A tryptophan in a loop, flanked by a glycine and a leucine, was the landmark of this site on a bacterial luciferase-like domain-containing protein. Nearby lay a helix rich in charged side chains and a strand running through histidine, serine and proline. The binder was a nanobody of 116 residues. Every structure and outcome here was computed, so any effect on binding is a prediction rather than a measurement.

Target sequence: MEQLGKTTRPIGIHSPGFVATTDAEAQETLWPHYQTMFGRLGRERGWLPTTKDRYLEEIHHGSLYVGSPETVAKKIATTMRDLKIQRFDMKYSTGPVPHQALLTCIQLYGEKVIPMVHELLKA

Starting nanobody: EVQLVESGGGLVQAGGSLGLSCSASGLIFAIYDMGWYRQAPGKQREFVARIFRYGTAEYADTVKGRFTISRDNAKNTVYLQMNSLKPEDTAVYYCSSARILDPDYWGQGTLVTVSS

Predicted structure:
């Protein structure tokens, strides 16, 4: 809950994502877990079943930050610039992603994605 | 505080048309998928249409071809154009917003009555 009327907090968002060495690896690793989690959400709301094509649209044009460090950093920087926000947090612990893949994602995010975003926002 | 406010409901004859709008405030509209649901008396609320943040739309089979959802991110507004209305379309229509990691937000609804 935000503090009301006392201080200004940085405006930020958090979004689901996943980072791997390549775009293809990230997309394939996350897909079955995305399908399970968000398929249930859609059924509860009466939406059409999710498809691989819809998943890729979310990655390319929507709210999923999935790919190589370069791909993810570019998307985050674009998001932050276009929306004029000061903070972005990735939620990468979605479903039963293999533990080693999750650890690699965390390492790549901290070591490569975050520094790249900072450099991209300097331009 | 997030607010979704529907407008445009009313009484219309079968075969007619009606346009609904929903104004959003208190959220970064451009990152939300938006939707319309409806609830007739004594029935469960049902999905009508949704529009993704990137502009693709989906419709329930019962309204496909007759209803069109659209959005204007500059005005923080989502629209539902309803054509070829039938008495079965009579319901309270609710605007909704959805984002994976956020709560769903709902408007208070606008009544649409389609007379025979």
């Amino acid at each position: 809950m935000e503090q009301l009327g006392k201080t200004t907090r940085p405006i930020g968002i958090h979004s689901p994502g996943f980072v791997a060495t390549t775009d293809a690896e990230a997309q394939e690793t996350l897909w079955p877990h995305y399908q399970t989690m968000f398929g249930r959400l859609g059924r509860e709301r009466g939406w059409l079943p999710t498809t691989k094509d819809r998943y890729l649209e979310e990655i390319h044009h929507g709210s999923l930050y999935v790919g190589s460090p370069e791909t993810v950093a570019k998307k985050i920087a674009t998001t932050m610039r276009d929306l004029k926000i000061q903070r972005f947090d990735m939620k990468y612990s979605t479903g039963p992603v293999p533990h080693q893949a999750l650890l690699t994602c965390i390492q790549l995010y901290g070591e490569k994605v975050i520094p790249m975003v900072h450099e991209l926002l300097k331009a | 505080e997030v607010q979704l406010v529907e407008s445009g409901g009313g009484l219309v004859q079968a075969g007619g048309s009606l346009g609904l709008s929903c104004s959003a405030s208190g959220l970064i509209f451009a990152i939300y998928d938006m939707g319309w649901y409806r609830q007739a008396p004594g029935k469960q609320r049902e999905f009508v249409a949704r529009i993704f943040r990137y502009g693709t739309a989906e419709y329930a089979d019962t309204v496909k071809g007759r209803f069109t959802i659209s959005r204007d991110n500059a005005k923080n507004t989502v629209y539902l154009q309803m054509n070829s209305l039938k008495p079965e379309d009579t319901a309270v229509y609710y605007c909704s917003s959805a984002r994976i990691l956020d709560p769903d937000y709902w408007g208070q609804g606008t009544l649409v009555t389609v007379s025979s």

Residues are numbered sequentially along each chain, without an antibody numbering scheme. In the starting model, the binder's Tyr37, Phe47, Arg50 and Ala98 surrounded that tryptophan, the target's Trp47. CDR2 faced the charged helix, CDR3 met the strand at His14, Ser15 and Pro16, and CDR1 touched Ile13 and Leu83. Each mutant was built on the running best, initially this design, and compared with it.

Arg99Tyr, in CDR3, was inferior by the score. The arginine had hydrogen-bonded to the target's Ser15 and the backbone of His14. Tyrosine preserved those bonds and added packing against His14, so the contacts did not explain the decline.

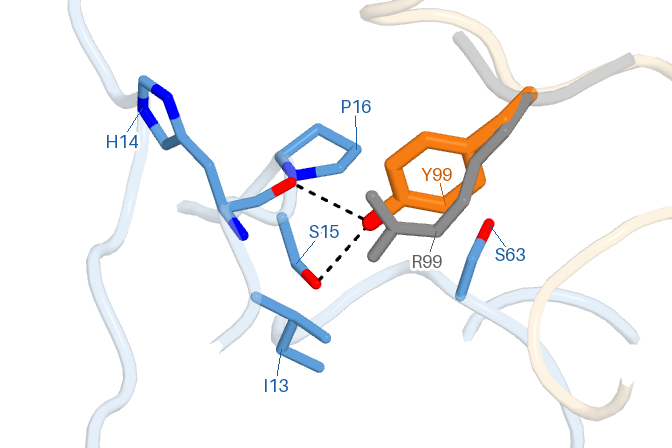
Arg99Tyr beside the target's His14 and Ser15, with the old side chain in gray, the new one in orange and target residues in blue. Throughout, dashed lines are the polar contacts of just the one model drawn; the text counts only contacts that most of the models share.

Tyr54Leu, in CDR2, proved far inferior. The tyrosine had rested against the target's Glu57, Glu58, His61 and Gly62, with a hydrogen bond to Glu58. With leucine, the complex could not be modelled reliably. A branched hydrocarbon was presumably a poor substitute for a broad, polar-tipped ring on this surface.

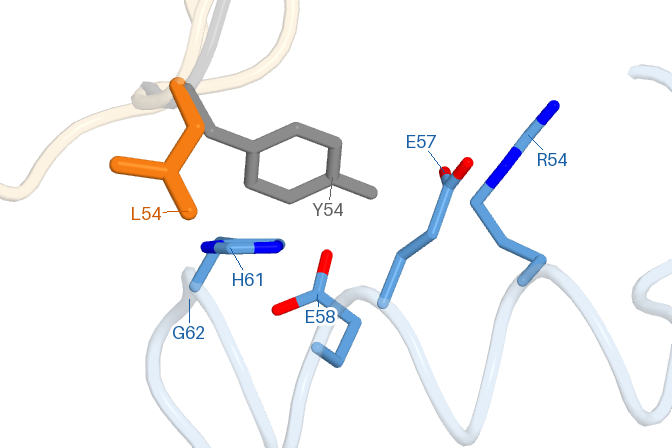
Tyr54Leu laid onto the earlier design's pose, near the target's Glu57, Glu58, His61 and Gly62.

Tyr54Lys also fell far below the running best, again leaving the nanobody's placement uncertain. Lysine offered a positive charge to the target's glutamates, but charge apparently could not stand in for the shape and packing of tyrosine.

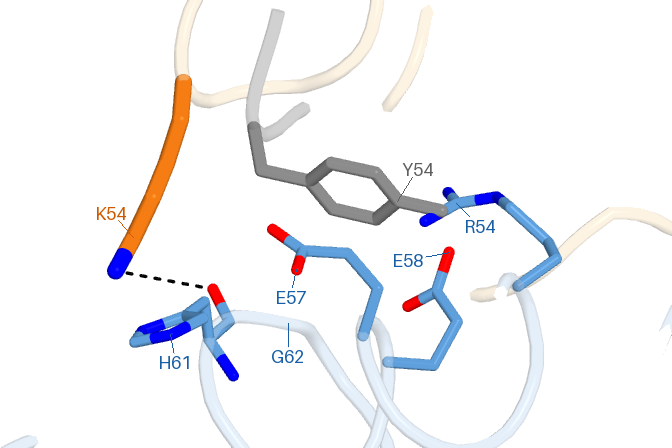
Tyr54Lys with the target's Glu57, Glu58, His61 and Gly62.

The score rated Phe52Pro/Ile100Val inferior. In CDR2, Phe52 had leaned on the target's Arg54, whereas proline made no lasting contact. In CDR3, position 100 moved from the target's Pro16 to Met37 and Leu41. New contacts elsewhere, including the binder's Asp33 against Trp47, did not compensate. Losing the ring was a plausible cost, though neither replacement was tested alone.

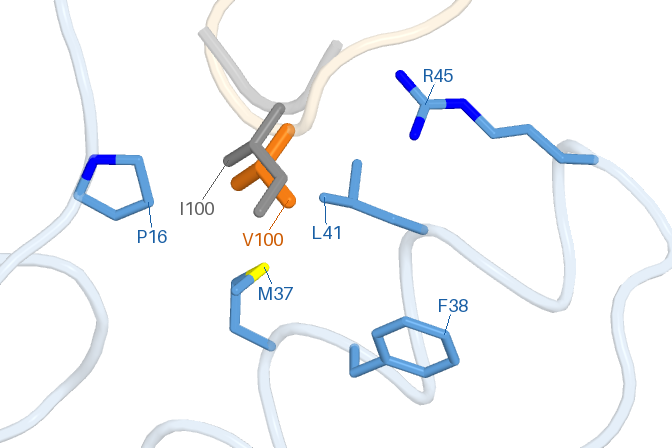
The Ile100Val replacement near the target's Pro16, Met37 and Leu41.

Glu58Val, in the binder's CDR2, was inferior by a wide margin. The glutamate had packed against the target's Leu48 and formed a salt bridge with Arg54. The valine mutant had no dependable pose, so it was unclear whether charge, reach or an effect on the nanobody itself mattered most.

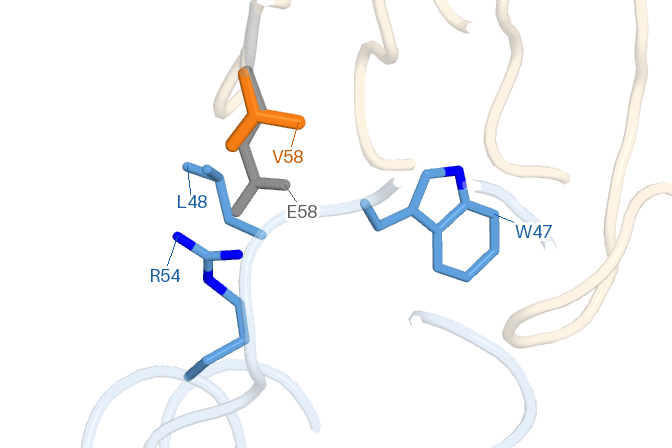
Glu58Val laid onto the earlier design's pose, beside the target's Trp47, Leu48 and Arg54.

Arg53Asn/Thr56Tyr, both in CDR2, was superior by the score and became the running best. Arg53 had packed on the target's Gly62 and hydrogen-bonded to Ser63, while asparagine only grazed His61 and Gly62. Position 56 went the other way, from a threonine that brushed the target's Arg54 to a tyrosine that packed against it. The binder's Phe52 also reached the target's Glu58, although the salt bridge from the binder's own Glu58 disappeared. Aromatic rings pair well with arginine's flat, charged end, but the gain could not be assigned to either replacement.

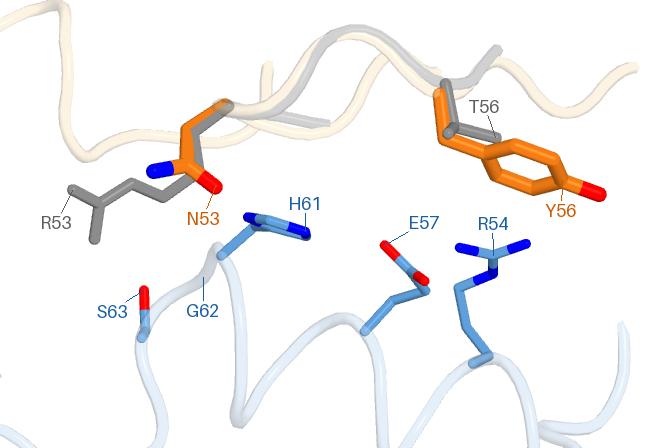
Arg53Asn/Thr56Tyr with the target's Arg54, His61, Gly62 and Ser63.

Asp33Gly/Tyr56Trp came out far inferior. Glycine removed a CDR1 negative charge that had sat near the target's Glu58, and tryptophan spread from Arg54 onto Asp53 and Glu57. Both looked attractive on paper, yet the binder's Tyr37 lost its hydrogen bond to the Arg45 backbone, Tyr54 lost one to Arg54, and Ala98 left Trp47. The binder's Arg50 also ended up near the like-charged Arg54. Together, the replacements seemed to have unsettled the surrounding fit.

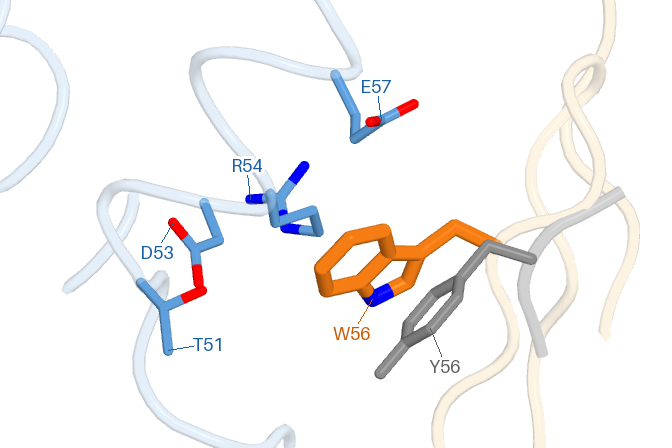
The Tyr56Trp replacement beside the target's Asp53, Arg54 and Glu57.

Arg50Ile, in CDR2, was level with the running best and was not kept. Isoleucine packed on the target's Trp47 as arginine had, suggesting that this contact did not require a charge. Around it, the binder's Tyr54 gave up its hydrogen bonds to the target's Arg54 and Glu58, while Asn53 gained bonds to Glu58 and the Ser63 backbone. The exchanges may have balanced out.

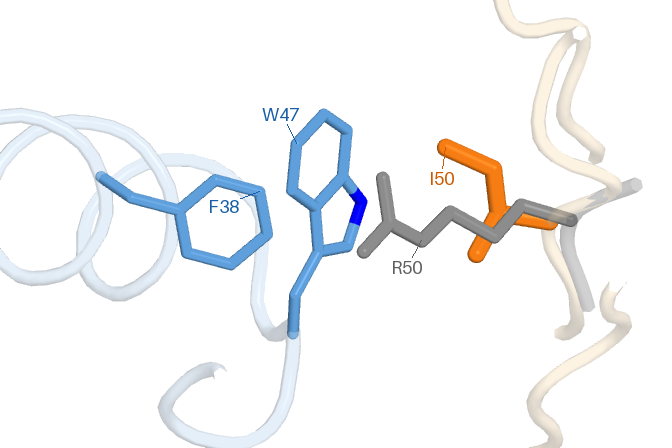
Arg50Ile with the target's Phe38 and Trp47.

Arg50Phe was inferior by the score. Unlike arginine or isoleucine, phenylalanine held no consistent contact with the target. The binder's Tyr37 lost its hydrogen bonds to Trp47 and the Arg45 backbone, and Ile28 left Leu83, despite new polar contacts elsewhere. A rigid ring may have been awkward to fit beside the tryptophan.

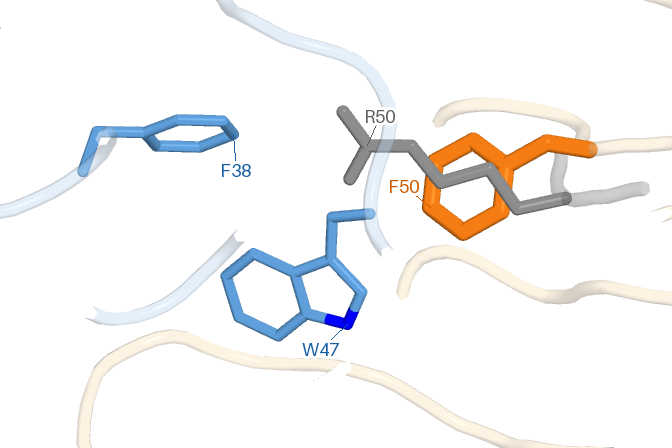
Arg50Phe with the target's Phe38 and Trp47.

With Ile100Pro, the design was superior by the score, and the replacement was carried forward. In the preceding running best, the isoleucine had packed against the target's Met37. Proline instead nestled against Pro16, Phe38 and Ser63, and the binder's neighbouring Leu101 gained a backbone hydrogen bond to His14. Because proline restricts the backbone, it may have held CDR3 in a shape suited to the strand. The price was Tyr37's bond to the target's Arg45 backbone and Ala98's contact with Trp47.

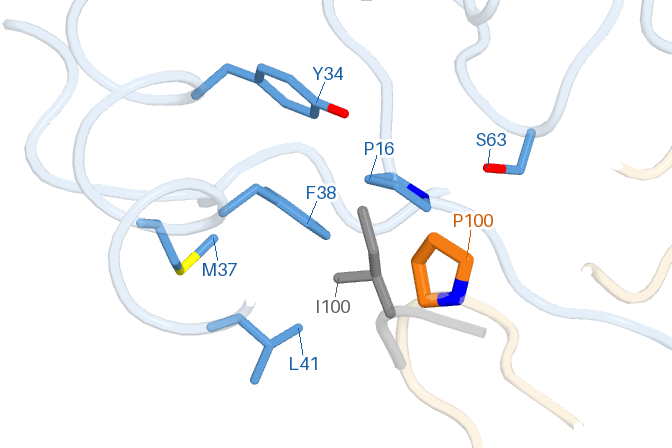
Ile100Pro among the target's Pro16, Met37, Phe38 and Ser63.

Tyr56Asp scored on a par with the running best, so tyrosine stayed. Aspartate traded packing against the target's Arg54 for a salt bridge, and the binder's Glu58 regained its own bridge to that arginine. However, the new charge also sat near the target's Glu57, where repulsion may have offset the attraction.

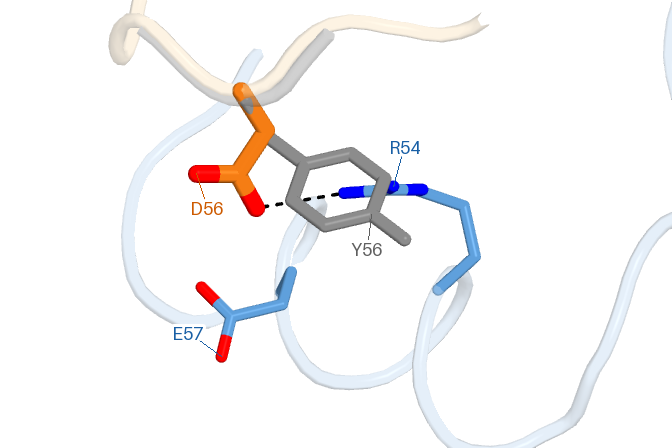
Tyr56Asp with the target's Arg54 and Glu57.

Arg99Thr was far inferior by the score. Arginine's hydrogen bond to the target's Ser15 vanished, and the short threonine found no stable partner. The binder's Ile28 and Ile31 both came off Leu83, and Pro100 left Ser63, although Tyr37 and Asn53 gained hydrogen bonds. Reach probably mattered here, but since tyrosine had reached the strand and still fallen short, arginine's charge or flexibility may have counted too.

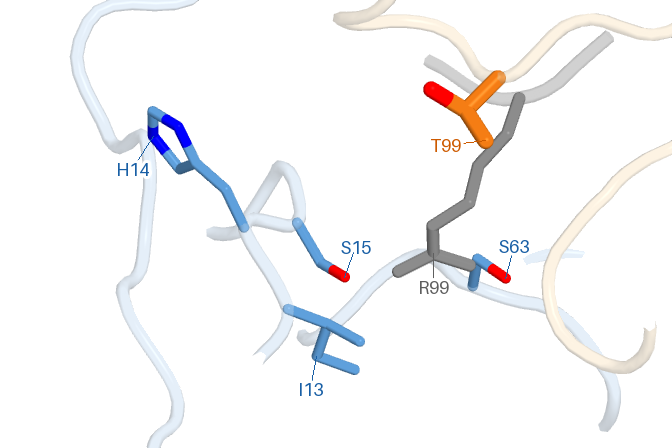
Arg99Thr near the target's Ile13, His14, Ser15 and Ser63.

For Tyr54His, the result was far inferior. Histidine still packed on the target's Glu57, His61 and Gly62, but lost tyrosine's packing on Glu58 and its hydrogen bonds to Arg54 and Glu58. The binder's Leu101 also lost its backbone bond to His14. Those tyrosine bonds had gone without a net penalty in Arg50Ile, so the full size and fit of the ring probably mattered as well as its hydroxyl.

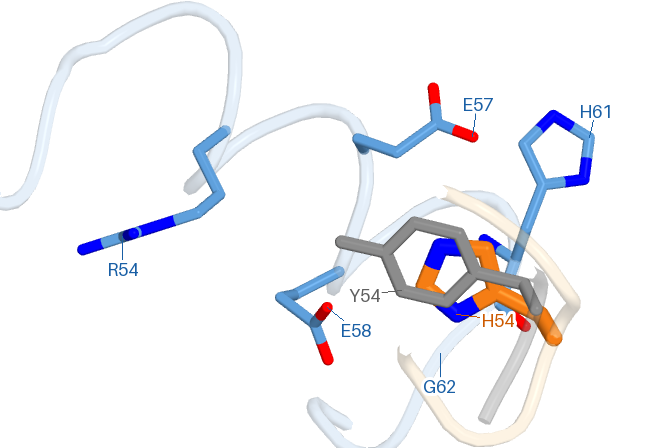
Tyr54His with the target's Arg54, Glu57, Glu58, His61 and Gly62.

Leu101Ile/Asp104Ile, both in CDR3, ranked as inferior. Isoleucine at 101 kept leucine's packing on the target's His14, Pro16 and Lys91, but lost the Ser15 contact and the backbone bond to His14. At 104, a salt bridge with the target's Arg45 became simple packing. Either branching close to the backbone at 101 or the missing charge at 104 could have been responsible.

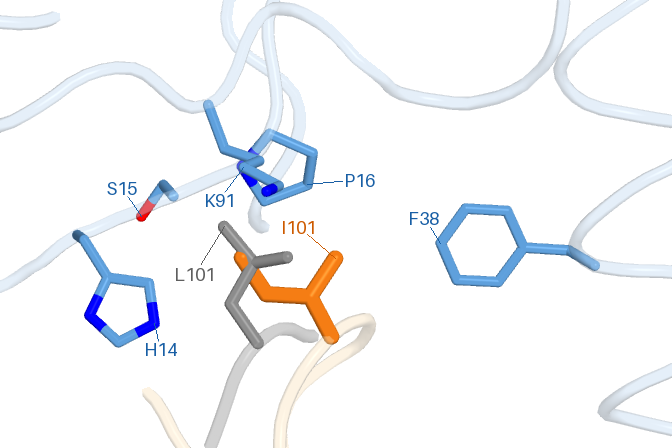
The Leu101Ile replacement beside the target's His14, Ser15, Pro16 and Lys91.

The score placed Arg50Lys/Asp102Gly far below the running best. Lysine continued arginine's packing on the target's Trp47, and glycine removed a CDR3 side chain that had only skimmed His14. Next door, the binder's Leu101 lost its backbone bond to His14. Glycine might have loosened the loop, but these modest contact changes neither explained so large a drop nor separated the replacements.

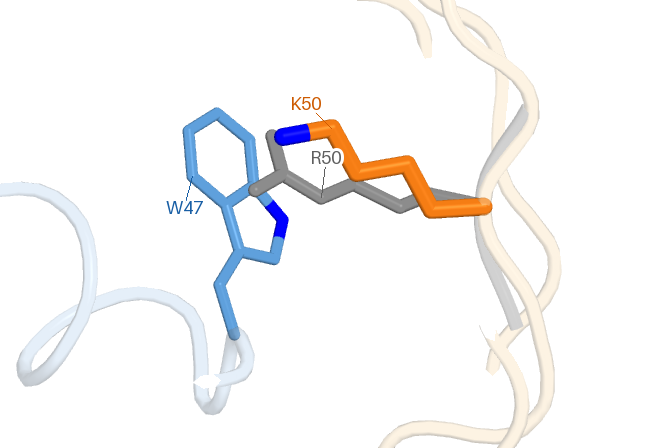
The Arg50Lys replacement beside the target's Trp47.

Arg50Tyr/Tyr56Gln was far inferior as well. Tyrosine at 50 maintained contact with the target's Trp47, but glutamine at 56 gave up the packing on Arg54 and scarcely reached Glu57. The binder's Tyr54 lost its hydrogen bonds to the target's Arg54 and Glu58, along with its packing on Glu58. The pair appeared to weaken CDR2's modelled hold on the helix.

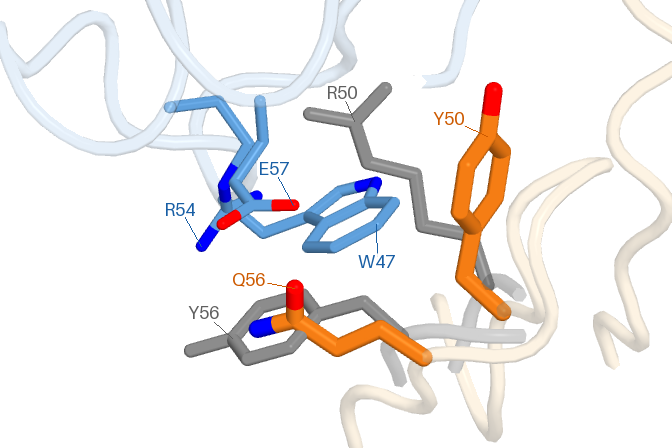
Arg50Tyr/Tyr56Gln with the target's Trp47, Arg54 and Glu57.

The best design overall was Arg53Asn/Thr56Tyr/Ile100Pro. It was far superior to the start by the score, and its interface was predicted with confidence.

Final nanobody: EVQLVESGGGLVQAGGSLGLSCSASGLIFAIYDMGWYRQAPGKQREFVARIFNYGYAEYADTVKGRFTISRDNAKNTVYLQMNSLKPEDTAVYYCSSARPLDPDYWGQGTLVTVSS

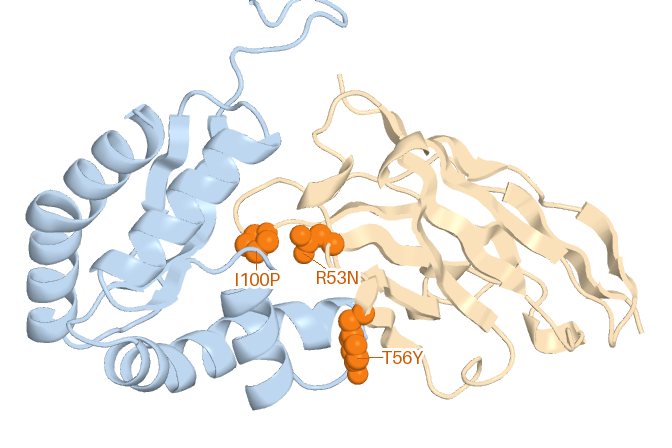
The whole final complex, with the target in pale blue, the binder in pale orange and the side chains that differ from the start as orange spheres.

Along the target's charged helix, the predictions favored tyrosine at binder position 54, where leucine, lysine and histidine all fared badly. They also favored keeping Glu58 beside the target's Leu48, even without its salt bridge. The target's Arg54 was served by Phe52 and by either tyrosine or aspartate at 56, with Asn53 alongside. Around the target's Trp47, the binder kept Tyr37 and Phe47, which were never varied, and accepted arginine or isoleucine at 50. Every mutant with an aromatic ring at 50 was inferior.

At the strand, the predictions favored a long, polar Arg99 reaching the target's Ser15 and a compact, rigid Pro100 against Pro16 and Phe38. Leu101 on the strand, Asp104 paired with the target's Arg45, and the CDR1 isoleucines on Ile13 and Leu83 completed the modelled interface, though none was tested alone. The moves to avoid were replacing the binder's Tyr54 or Arg99 and putting valine at 58, with caution over glycine at 33 or 102, each tried only in a pair. Above all, the predictions favored side chains that fitted together with their neighbours, since an added contact or a removed repulsion did not guarantee a superior design.